Designing a helical minibinder against a DUF3558 protein

The surface this binder covers is a face of beta strands, rimmed by loops and a short helix, with the target's N-terminal helix alongside. The target is a DUF3558 domain-containing protein from Pseudonocardiaceae, and the binder has two helices and 63 residues. All structures and outcomes here are computed, not measured.

Target sequence: MNRIRMWLAVALAASALTGCAYSINGTPVPMAGGEAATSASTTSSSSGGAPKIAKQRTVAGVDPCKLLTADDLKPIGKLTKDPARKDDVIQESCQYVVDDGSAGGRSVVTALYQQYEQVRARQGKGHEEVVDGHSAWVYCDAGSGDMACTATIAVNKNRSVLVAMTTKTGVADQVLATMQPLMKAVLSRMPLA

Starting binder: QEEKSEKELLRELAEKLYEELFIYRIILNLGGDDVYEPIRKYMKILRKILKELEEEEEKEKQQ

The two are predicted to dock like this:
């Protein structure tokens, strides 16, 4: 009884703090597409070669909230809200909240994202997969007991599309397997250049 | 209409807050700086709250 009231007070306090910080301002997202210029123009530190790009695609005019549908997400669970832009958190992004039968569900995020090589250089523990002829840099982190996986799919020389999923629990391989159909769906909806 | 108990309010609040933090968790994966590290702590607290509520509900169903 007293424990529940204590947790309720803690959650309300956290909500107020999170809301204030969240609403104060523009996002401190450091990963805006290709504009972080700290190195002396030589970025070939992890020379894994050029990514595979079977069909060049453009990010111009693309709404990340239109890259996945409820049908695409149906194998994972039910889309519980309309997809929502989260530009203030991740530039050019969309969040899809999916009820998968667990408390809190899971989140899928799409974004029009950075150059593939920039992400590969930063995520040294990741690995390459190939999705319909496109290189995808995949990295999973089992932080504080949750699982977060990101896949950065090269769509042209300068840009990628990000597909990410967070779950309350799970093993990286299972999360990545769940993401495979979503990566294909997102890539297929990127317009040809 | 339903009356919400303190337990139900806590569950709704914790789930909503956890949902709001999902996308920030992605930033940590993408190489976010130390300003985002408190997000892990808050998500851990919220997961603990939700787990305890689930356990209490299961106990209530057994009795």
């Amino acid at each position: 009884m007293n424990r529940i009231r204590m947790w309720l007070a803690v959650a309300l306090a956290a909500s107020a703090l999170t809301g204030c910080a969240y609403s104060i301002n523009g996002t401190p997202v450091p990963m805006a597409g290709g504009e972080a210029a700290t190195s002396a123009s030589t970025t070939s530190s992890s020379s894994g070669g050029a990514p595979k790009i079977a069909k060049q695609r453009t990010v111009a005019g693309v709404d990340p909230c239109k890259l996945l549908t409820a049908d695409d997400l149906k194998p994972i669970g039910k889309l519980t809200k309309d997809p929502a832009r989260k530009d203030d958190v991740i530039q050019e992004s969309c969040q899809y909240v999916v009820d998968d039968g667990s408390a809190g569900g899971r989140s899928v995020v799409t974004a029009l994202y950075q150059q593939y090589e920039q992400v590969r250089a930063r995520q040294g523990k990741g690995h390459e997969e190939v999705v319909d002829g496109h290189s995808a840099w995949v990295y999973c982190d089992a932080g504080s007991g949750d699982m977060a996986c990101t896949a950065t799919i090269a769509v042209n020389k300068n840009r990628s599309v990000l597909v990410a999923m967070t779950t309350k629990t799970g093993v990286a391989d299972q999360v990545l397997a769940t993401m495979q159909p979503l990566m294909k769906a997102v890539l297929s909806r990127m317009p040809l250049a | 209409q339903e009356e919400k108990s303190e337990k139900e309010l806590l569950r709704e609040l914790a789930e909503k807050l956890y949902e709001e933090l999902f996308i920030y968790r992605i930033i940590l994966n993408l190489g976010g700086d130390d300003v985002y590290e408190p997000i892990r702590k808050y998500m851990k607290i919220l997961r603990k709250i939700l787990k305890e509520l689930e356990e209490e509900e299961e106990k209530e169903k057994q009795q």

Each step edits the baseline, meaning the best design so far, and is compared with it.

Step 1. Do Y18A, I26Y and Y36M improve binding, or are they a liability?

Prediction: They are a major liability, and the starting design remains the baseline. The variant has no reliable pose. In the baseline, binder Tyr18 rests on target Lys168, Ile26 on target Ile90, Thr150, Ala164 and Thr166, and Tyr36 makes no lasting contact. A ring at 26 may crowd the sheet, though the edits cannot be separated.

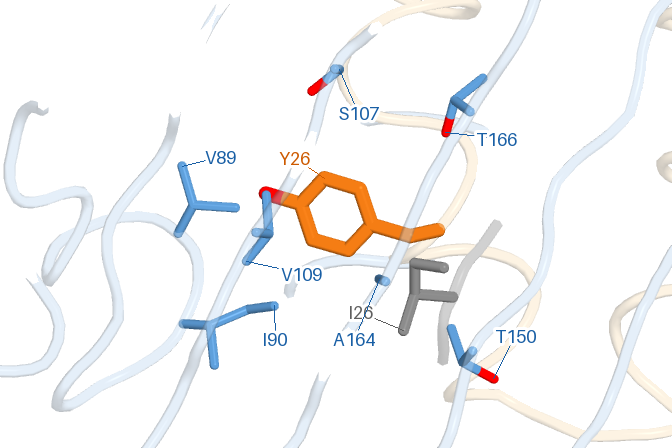
I26Y near target Ile90, Thr150, Ala164 and Thr166, with the old side chain gray, the new one orange and target residues blue. Here and below, any dashes link polar atoms that lie close in one sampled model; the text counts only contacts that most of the models share.

Step 2. Does the R11Q, L13M variant bind better or worse than the baseline?

Prediction: Better, and both edits are carried forward. Binder position 13 moves from target Ala11 and Leu12 to Trp7 and Val10, while position 11 stays clear of the target. Binder Glu6 gains a salt bridge to target Arg3 and a hydrogen bond to Trp7. Flexible methionine may settle more easily against the N-terminal helix.

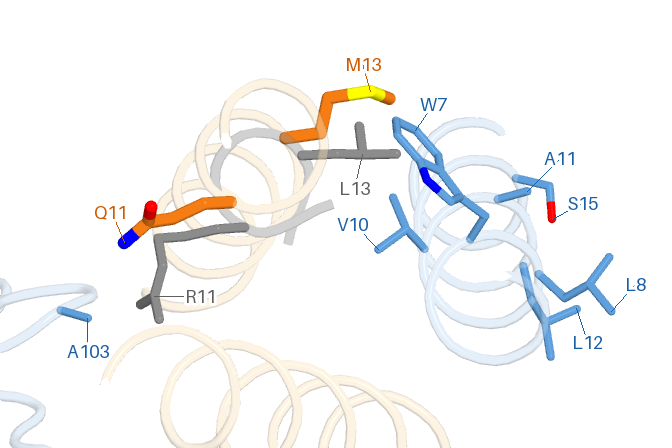
L13M and R11Q with target Trp7, Val10, Ala11 and Leu12.

Step 3. Is I26Y with E52T and E54M worth synthesizing for tighter binding?

Prediction: No, it probably binds worse. Binder Tyr26 reaches further than isoleucine, hydrogen bonding to the target backbone at Ser107, Met165 and Thr166, but the pose shifts. Binder position 52 lets go of target Met6, and 54 stays on Ala103. The ring, also present in step 1, may fit only by displacing the helix.

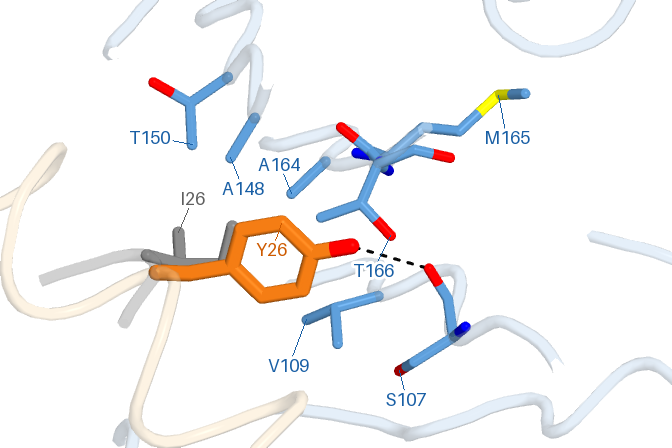
I26Y with target Ser107, Ala164, Met165 and Thr166.

Step 4. What do L30D, G32S and Y42Q do to affinity?

Prediction: They lower it sharply, leaving no dependable pose. In the baseline, binder Leu30 nestles among target Tyr113, Thr150 and Leu162, Tyr42 lies on the target's N-terminal helix, and loop residue Gly32 makes no steady contact. Putting a charge into leucine's largely nonpolar pocket is a plausible cause.

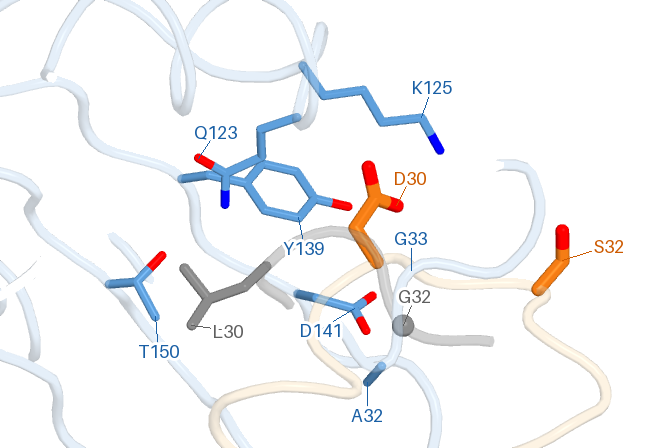
L30D and G32S laid onto the earlier pose, near target Gln123, Tyr139 and Thr150.

Step 5. Are R25D, Y42F and E54K favourable or unfavourable for binding?

Prediction: Unfavourable. Binder Arg25 forms a salt bridge with target Asp141, whereas Asp25 loses it and sits near the like charge of Asp146. Binder Lys54 similarly approaches target Lys168, and Phe42 keeps only Ala16 of its target neighbours. Repulsion at either charged site could explain the result.

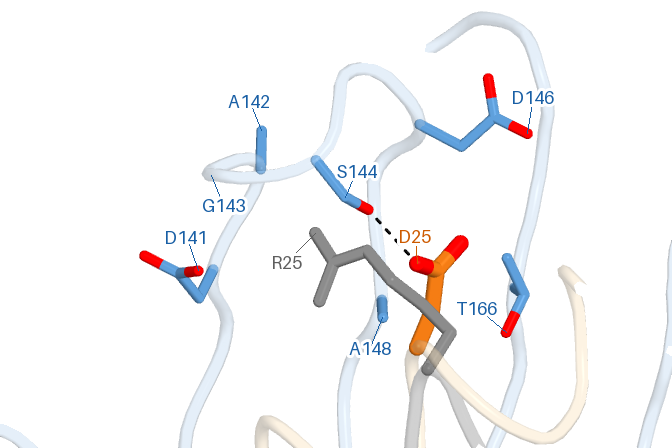
R25D beside target Asp141 and Asp146.

Step 6. Where does Y18D with K44E belong: stronger binder, weaker binder or no change?

Prediction: Weaker binder. Binder position 18 trades packing on target Lys168 for a salt bridge with it, and 44 only grazes target Ser144 either way. Binder Glu6 and Leu9 lose target Trp7. An exposed salt bridge may be worth little when water competes for both charges.

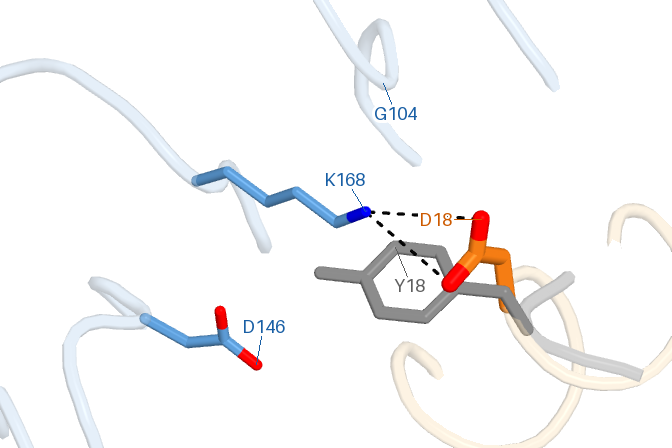
Y18D beside target Lys168 and Asp146.

Step 7. Do E19M and I26H help binding, or hurt it?

Prediction: They hurt it. Methionine at binder position 19 gives up glutamate's salt bridge to target Lys81 and lies by Gly104, Thr167 and Lys168. Binder His26 leaves target Thr150 and Ala164 for the area around Tyr139 and Cys149. The pose shifts, pulling binder Ile23 off target Lys86 and Val89. Either edit could be responsible.

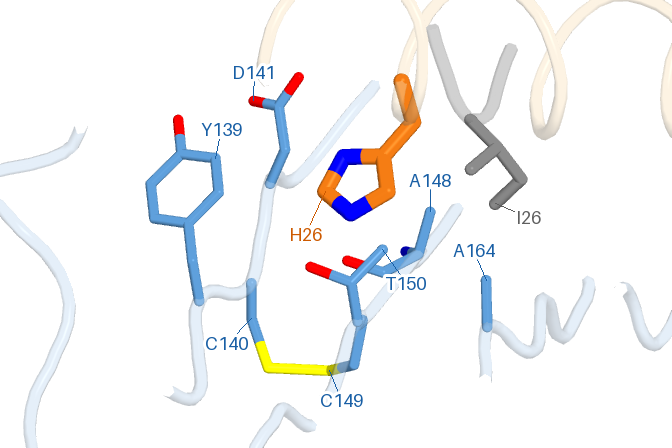
I26H with target Tyr139, Cys149, Thr150 and Ala164.

Step 8. Would the F22W, L30V variant bind better or worse than the baseline?

Prediction: Neither; it is about the same, and the baseline stays. Binder Val30 keeps leucine's contacts with target Tyr113, Thr150 and Leu162. Binder Trp22 stays on target Ser107 and Thr166, exchanging Arg106 for Lys168. The pocket seems to accept another branched hydrophobic residue, and position 22 appears to have room to spare.

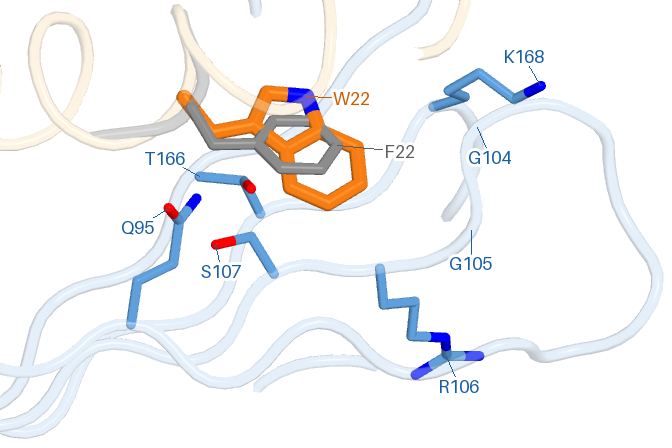
F22W with target Arg106, Ser107, Thr166 and Lys168.

Step 9. If the goal is tighter binding, is I23Y with I39V and R47E worth making?

Prediction: No, it likely binds worse. Binder Tyr23 retains isoleucine's packing on target Lys86, Val89, Ile90 and Val109 and adds a hydrogen bond to Ser93, though the pose shifts. R47E removes a salt bridge to target Asp146, and I39V a faint touch on Cys20. Charge reversal beside the acidic loop may matter as much as the ring.

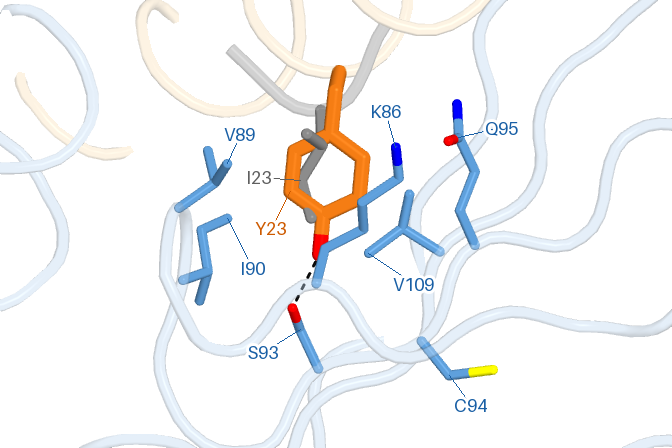
I23Y with target Lys86, Val89, Ile90 and Ser93.

Step 10. What do K7E and I23R do to the binder's affinity?

Prediction: They lower it. Binder Arg23 finds a salt bridge with target Asp88, but comes close to positive Lys86 and loses Ile90 and Val109 as the pose moves. Position 7 gives up only a glancing contact with target Arg3. The site around 23 seems to prefer nonpolar packing to a charge.

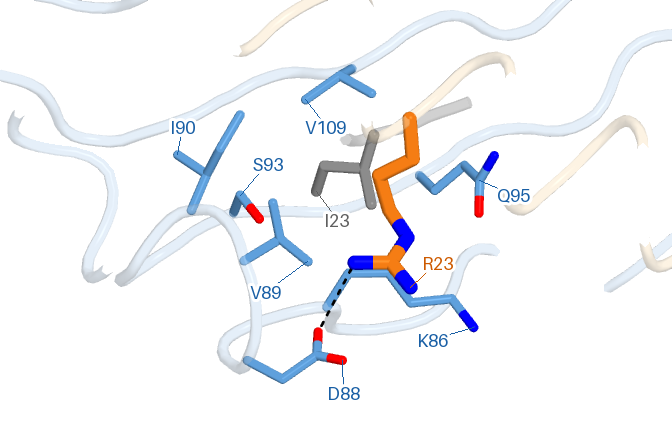
I23R with target Lys86, Asp88, Ile90 and Val109.

Step 11. Is the combination A14L, Y18T and Y24F favourable or unfavourable?

Prediction: Neither; it looks neutral and is not kept. Binder Leu14 makes no steady contact, Thr18 only brushes the target's Lys168 where tyrosine lay against it, and Phe24 stays on target Val89. Although the pose shifts, neither the ring at 18 nor the hydroxyl at 24 appears essential.

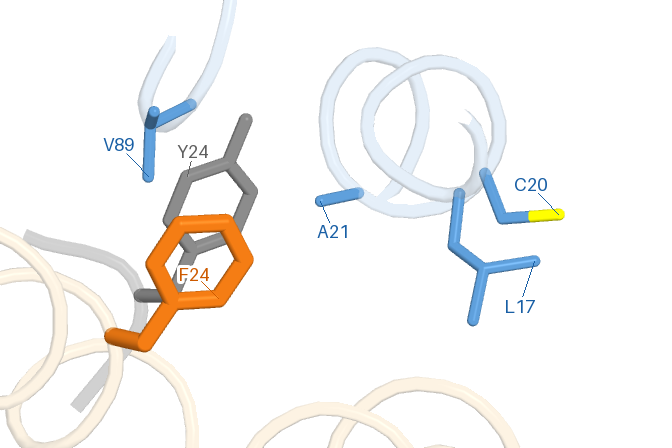
Y24F with target Leu17, Ala21 and Val89.

Step 12. Does L30A with R40Q count as a stronger binder, a weaker binder or no change?

Prediction: A much weaker binder, with no trustworthy pose. Alanine at binder position 30 is probably too small to fill the target pocket of Tyr113, Thr150 and Leu162, which valine still reaches. R40Q also removes a salt bridge to target Asp141, so the cost may be shared.

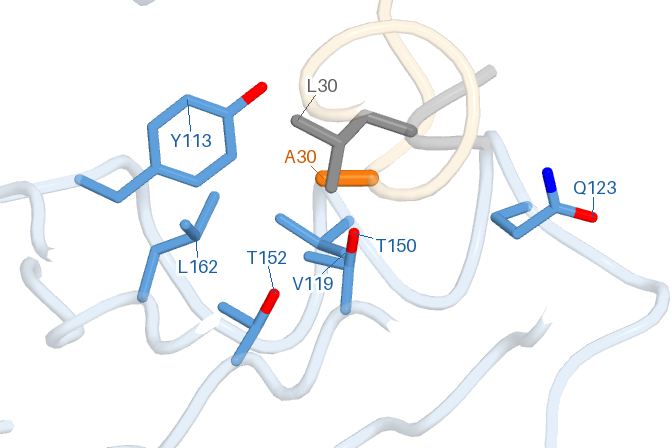
L30A with target Tyr113, Thr150 and Leu162.

Step 13. Do I23M, I27K and G32D improve binding, or are they a liability?

Prediction: They improve it, and this variant becomes the baseline. In a shifted pose, binder Met23 keeps isoleucine's contacts and adds target Gln95. Binder Lys27 still lies on target Val89 and Ile90, and now hydrogen bonds to the Val89 backbone. Binder Asp32, replacing an unengaged glycine, hydrogen bonds to target Tyr113 and pairs with Arg122. The benefit may come from adding polar contacts while preserving the packing.

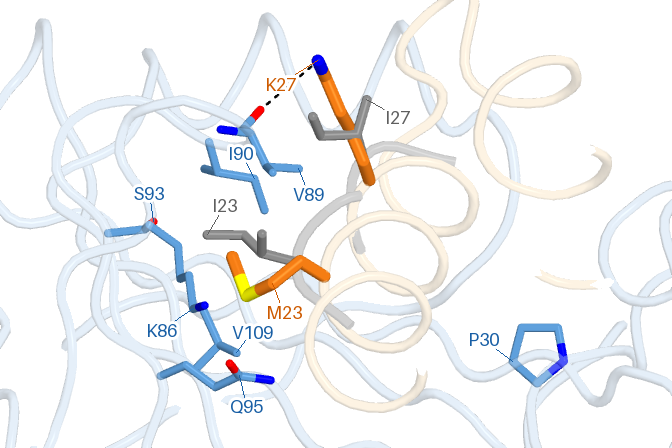
I23M and I27K with target Lys86, Val89, Ile90 and Gln95.

Step 14. Does the Y18M, E19T, L30F variant bind better or worse than the baseline?

Prediction: Far worse. Binder position 18 leaves target Lys168, and 19 loses target Val97 and the Lys81 salt bridge. Binder Phe30 still touches target Tyr113 and Leu162 but no longer Thr150, and the pose shifts. The ring may be too bulky for the pocket, though the lost salt bridge could also count, as in step 7.

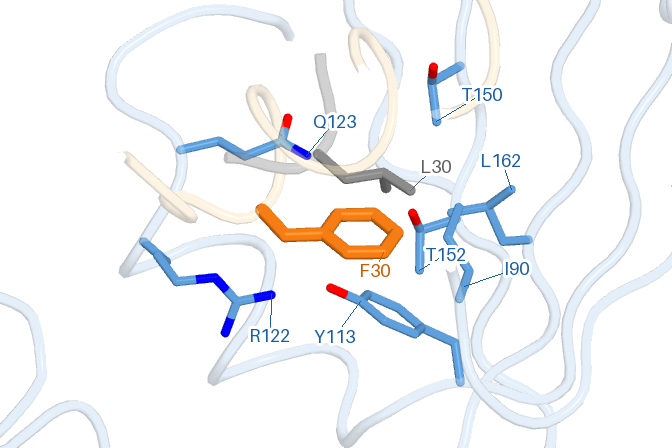
L30F with target Tyr113, Thr150 and Leu162.

Step 15. Is L10F with L30D worth synthesizing for tighter binding?

Prediction: No, it probably binds far worse. Binder Asp30 hydrogen bonds to target Tyr113 and Gln123 and forms a salt bridge with Arg122, but abandons Thr150 and Leu162 in a shifted pose. Binder position 10 moves from target Ile4 to Trp7. Together with step 4, this suggests that polar contacts cannot replace a filled pocket.

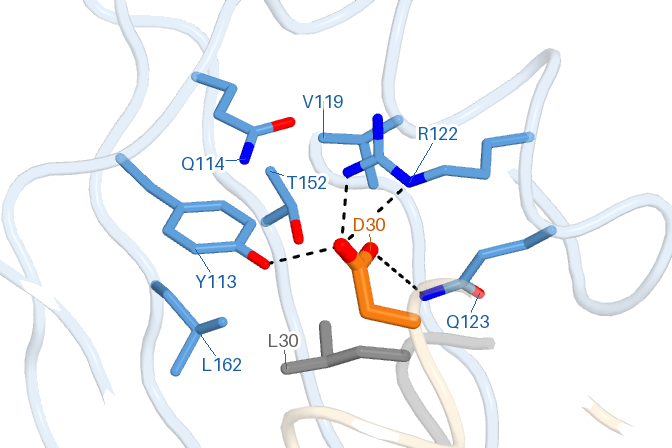
L30D with target Tyr113, Arg122, Gln123 and Leu162.

Step 16. What do F22A, R25K and N29M do to affinity?

Prediction: They raise it, and all are carried forward. Binder Met29 gives up asparagine's side-chain hydrogen bonds and spreads across the target strands, from Tyr139 to Asp141 and Ala148 to Thr150. Binder Lys25 keeps the salt bridge to target Asp141, loses the one to Asp146, and hydrogen bonds to the backbone of Gly143 and Asp146. Binder Ala22 retains target Thr166 but not Ser107. The pose shifts, and broader packing at 29 plausibly contributes.

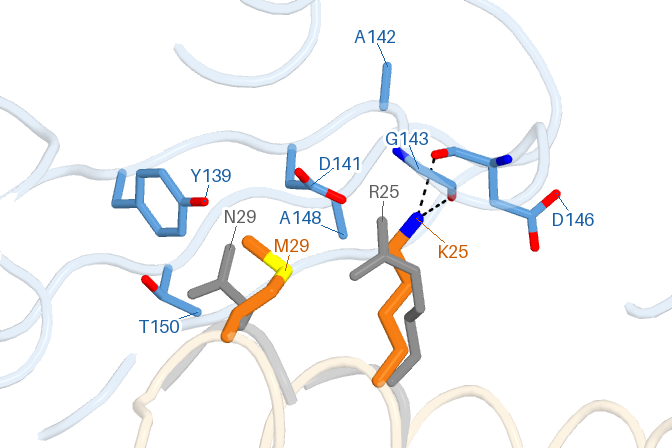
N29M and R25K with target Tyr139, Asp141, Asp146 and Thr150.

Step 17. Are D32E and Y42R favourable or unfavourable for binding?

Prediction: Favourable, and both are kept. Binder Glu32 preserves the hydrogen bond to target Tyr113 and now leans on that residue, but leaves Gln114 and Arg122. Position 42 has no steady contact before or after. As the pose shifts, binder Gln11 and Glu15 meet target Trp7, while binder Glu20 loses its salt bridge to target Lys86. These contacts do not clearly explain the gain.

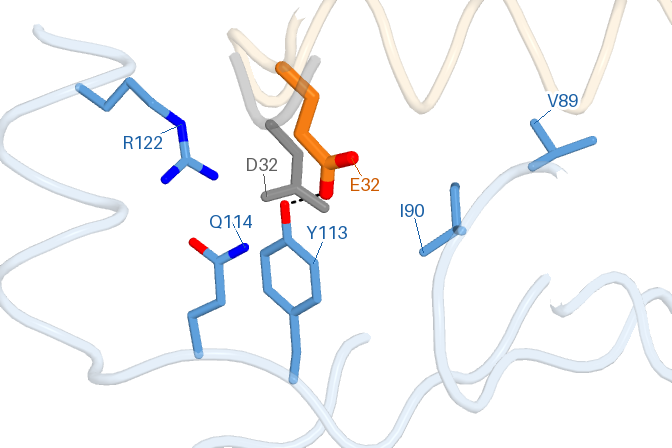
D32E, with the old binder laid onto the new pose, near target Tyr113, Gln114 and Arg122.

The step 17 design is the best overall, predicted to bind far better than the start and with a confidently modelled interface.

Final binder: QEEKSEKELLQEMAEKLYEELAMYKIKLMLGEDDVYEPIRKRMKILRKILKELEEEEEKEKQQ

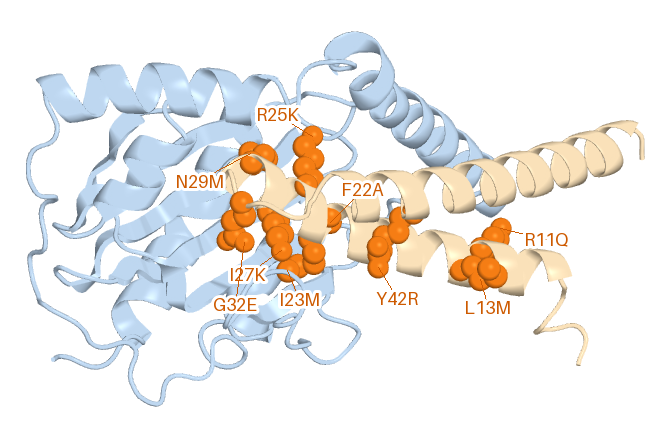
The final complex, with the target pale blue, the binder pale orange and side chains that differ from the start as orange spheres.

What does this target want from a binder? Edits always come in groups here, so each preference is an inference. The predictions favour a nonpolar core at the end of the first helix. Binder position 30 suits leucine or valine against target Tyr113, Thr150 and Leu162; every variant with alanine, aspartate or phenylalanine there fares far worse. They also favour isoleucine over rings at 26, methionine across the strands at 29, and methionine over tyrosine or arginine at 23, beside target Val89 and Ile90.

Around that core, the predictions favour glutamate at binder position 19 facing target Lys81, a positive residue at 25 facing Asp141, lysine at 27 along the Val89 loop, and an acidic residue at 32 reaching Tyr113. Position 22 tolerates both small and large nonpolar side chains. They argue against placing acids beside target Asp141 and Asp146, and against trading nonpolar packing in the core for an extra salt bridge.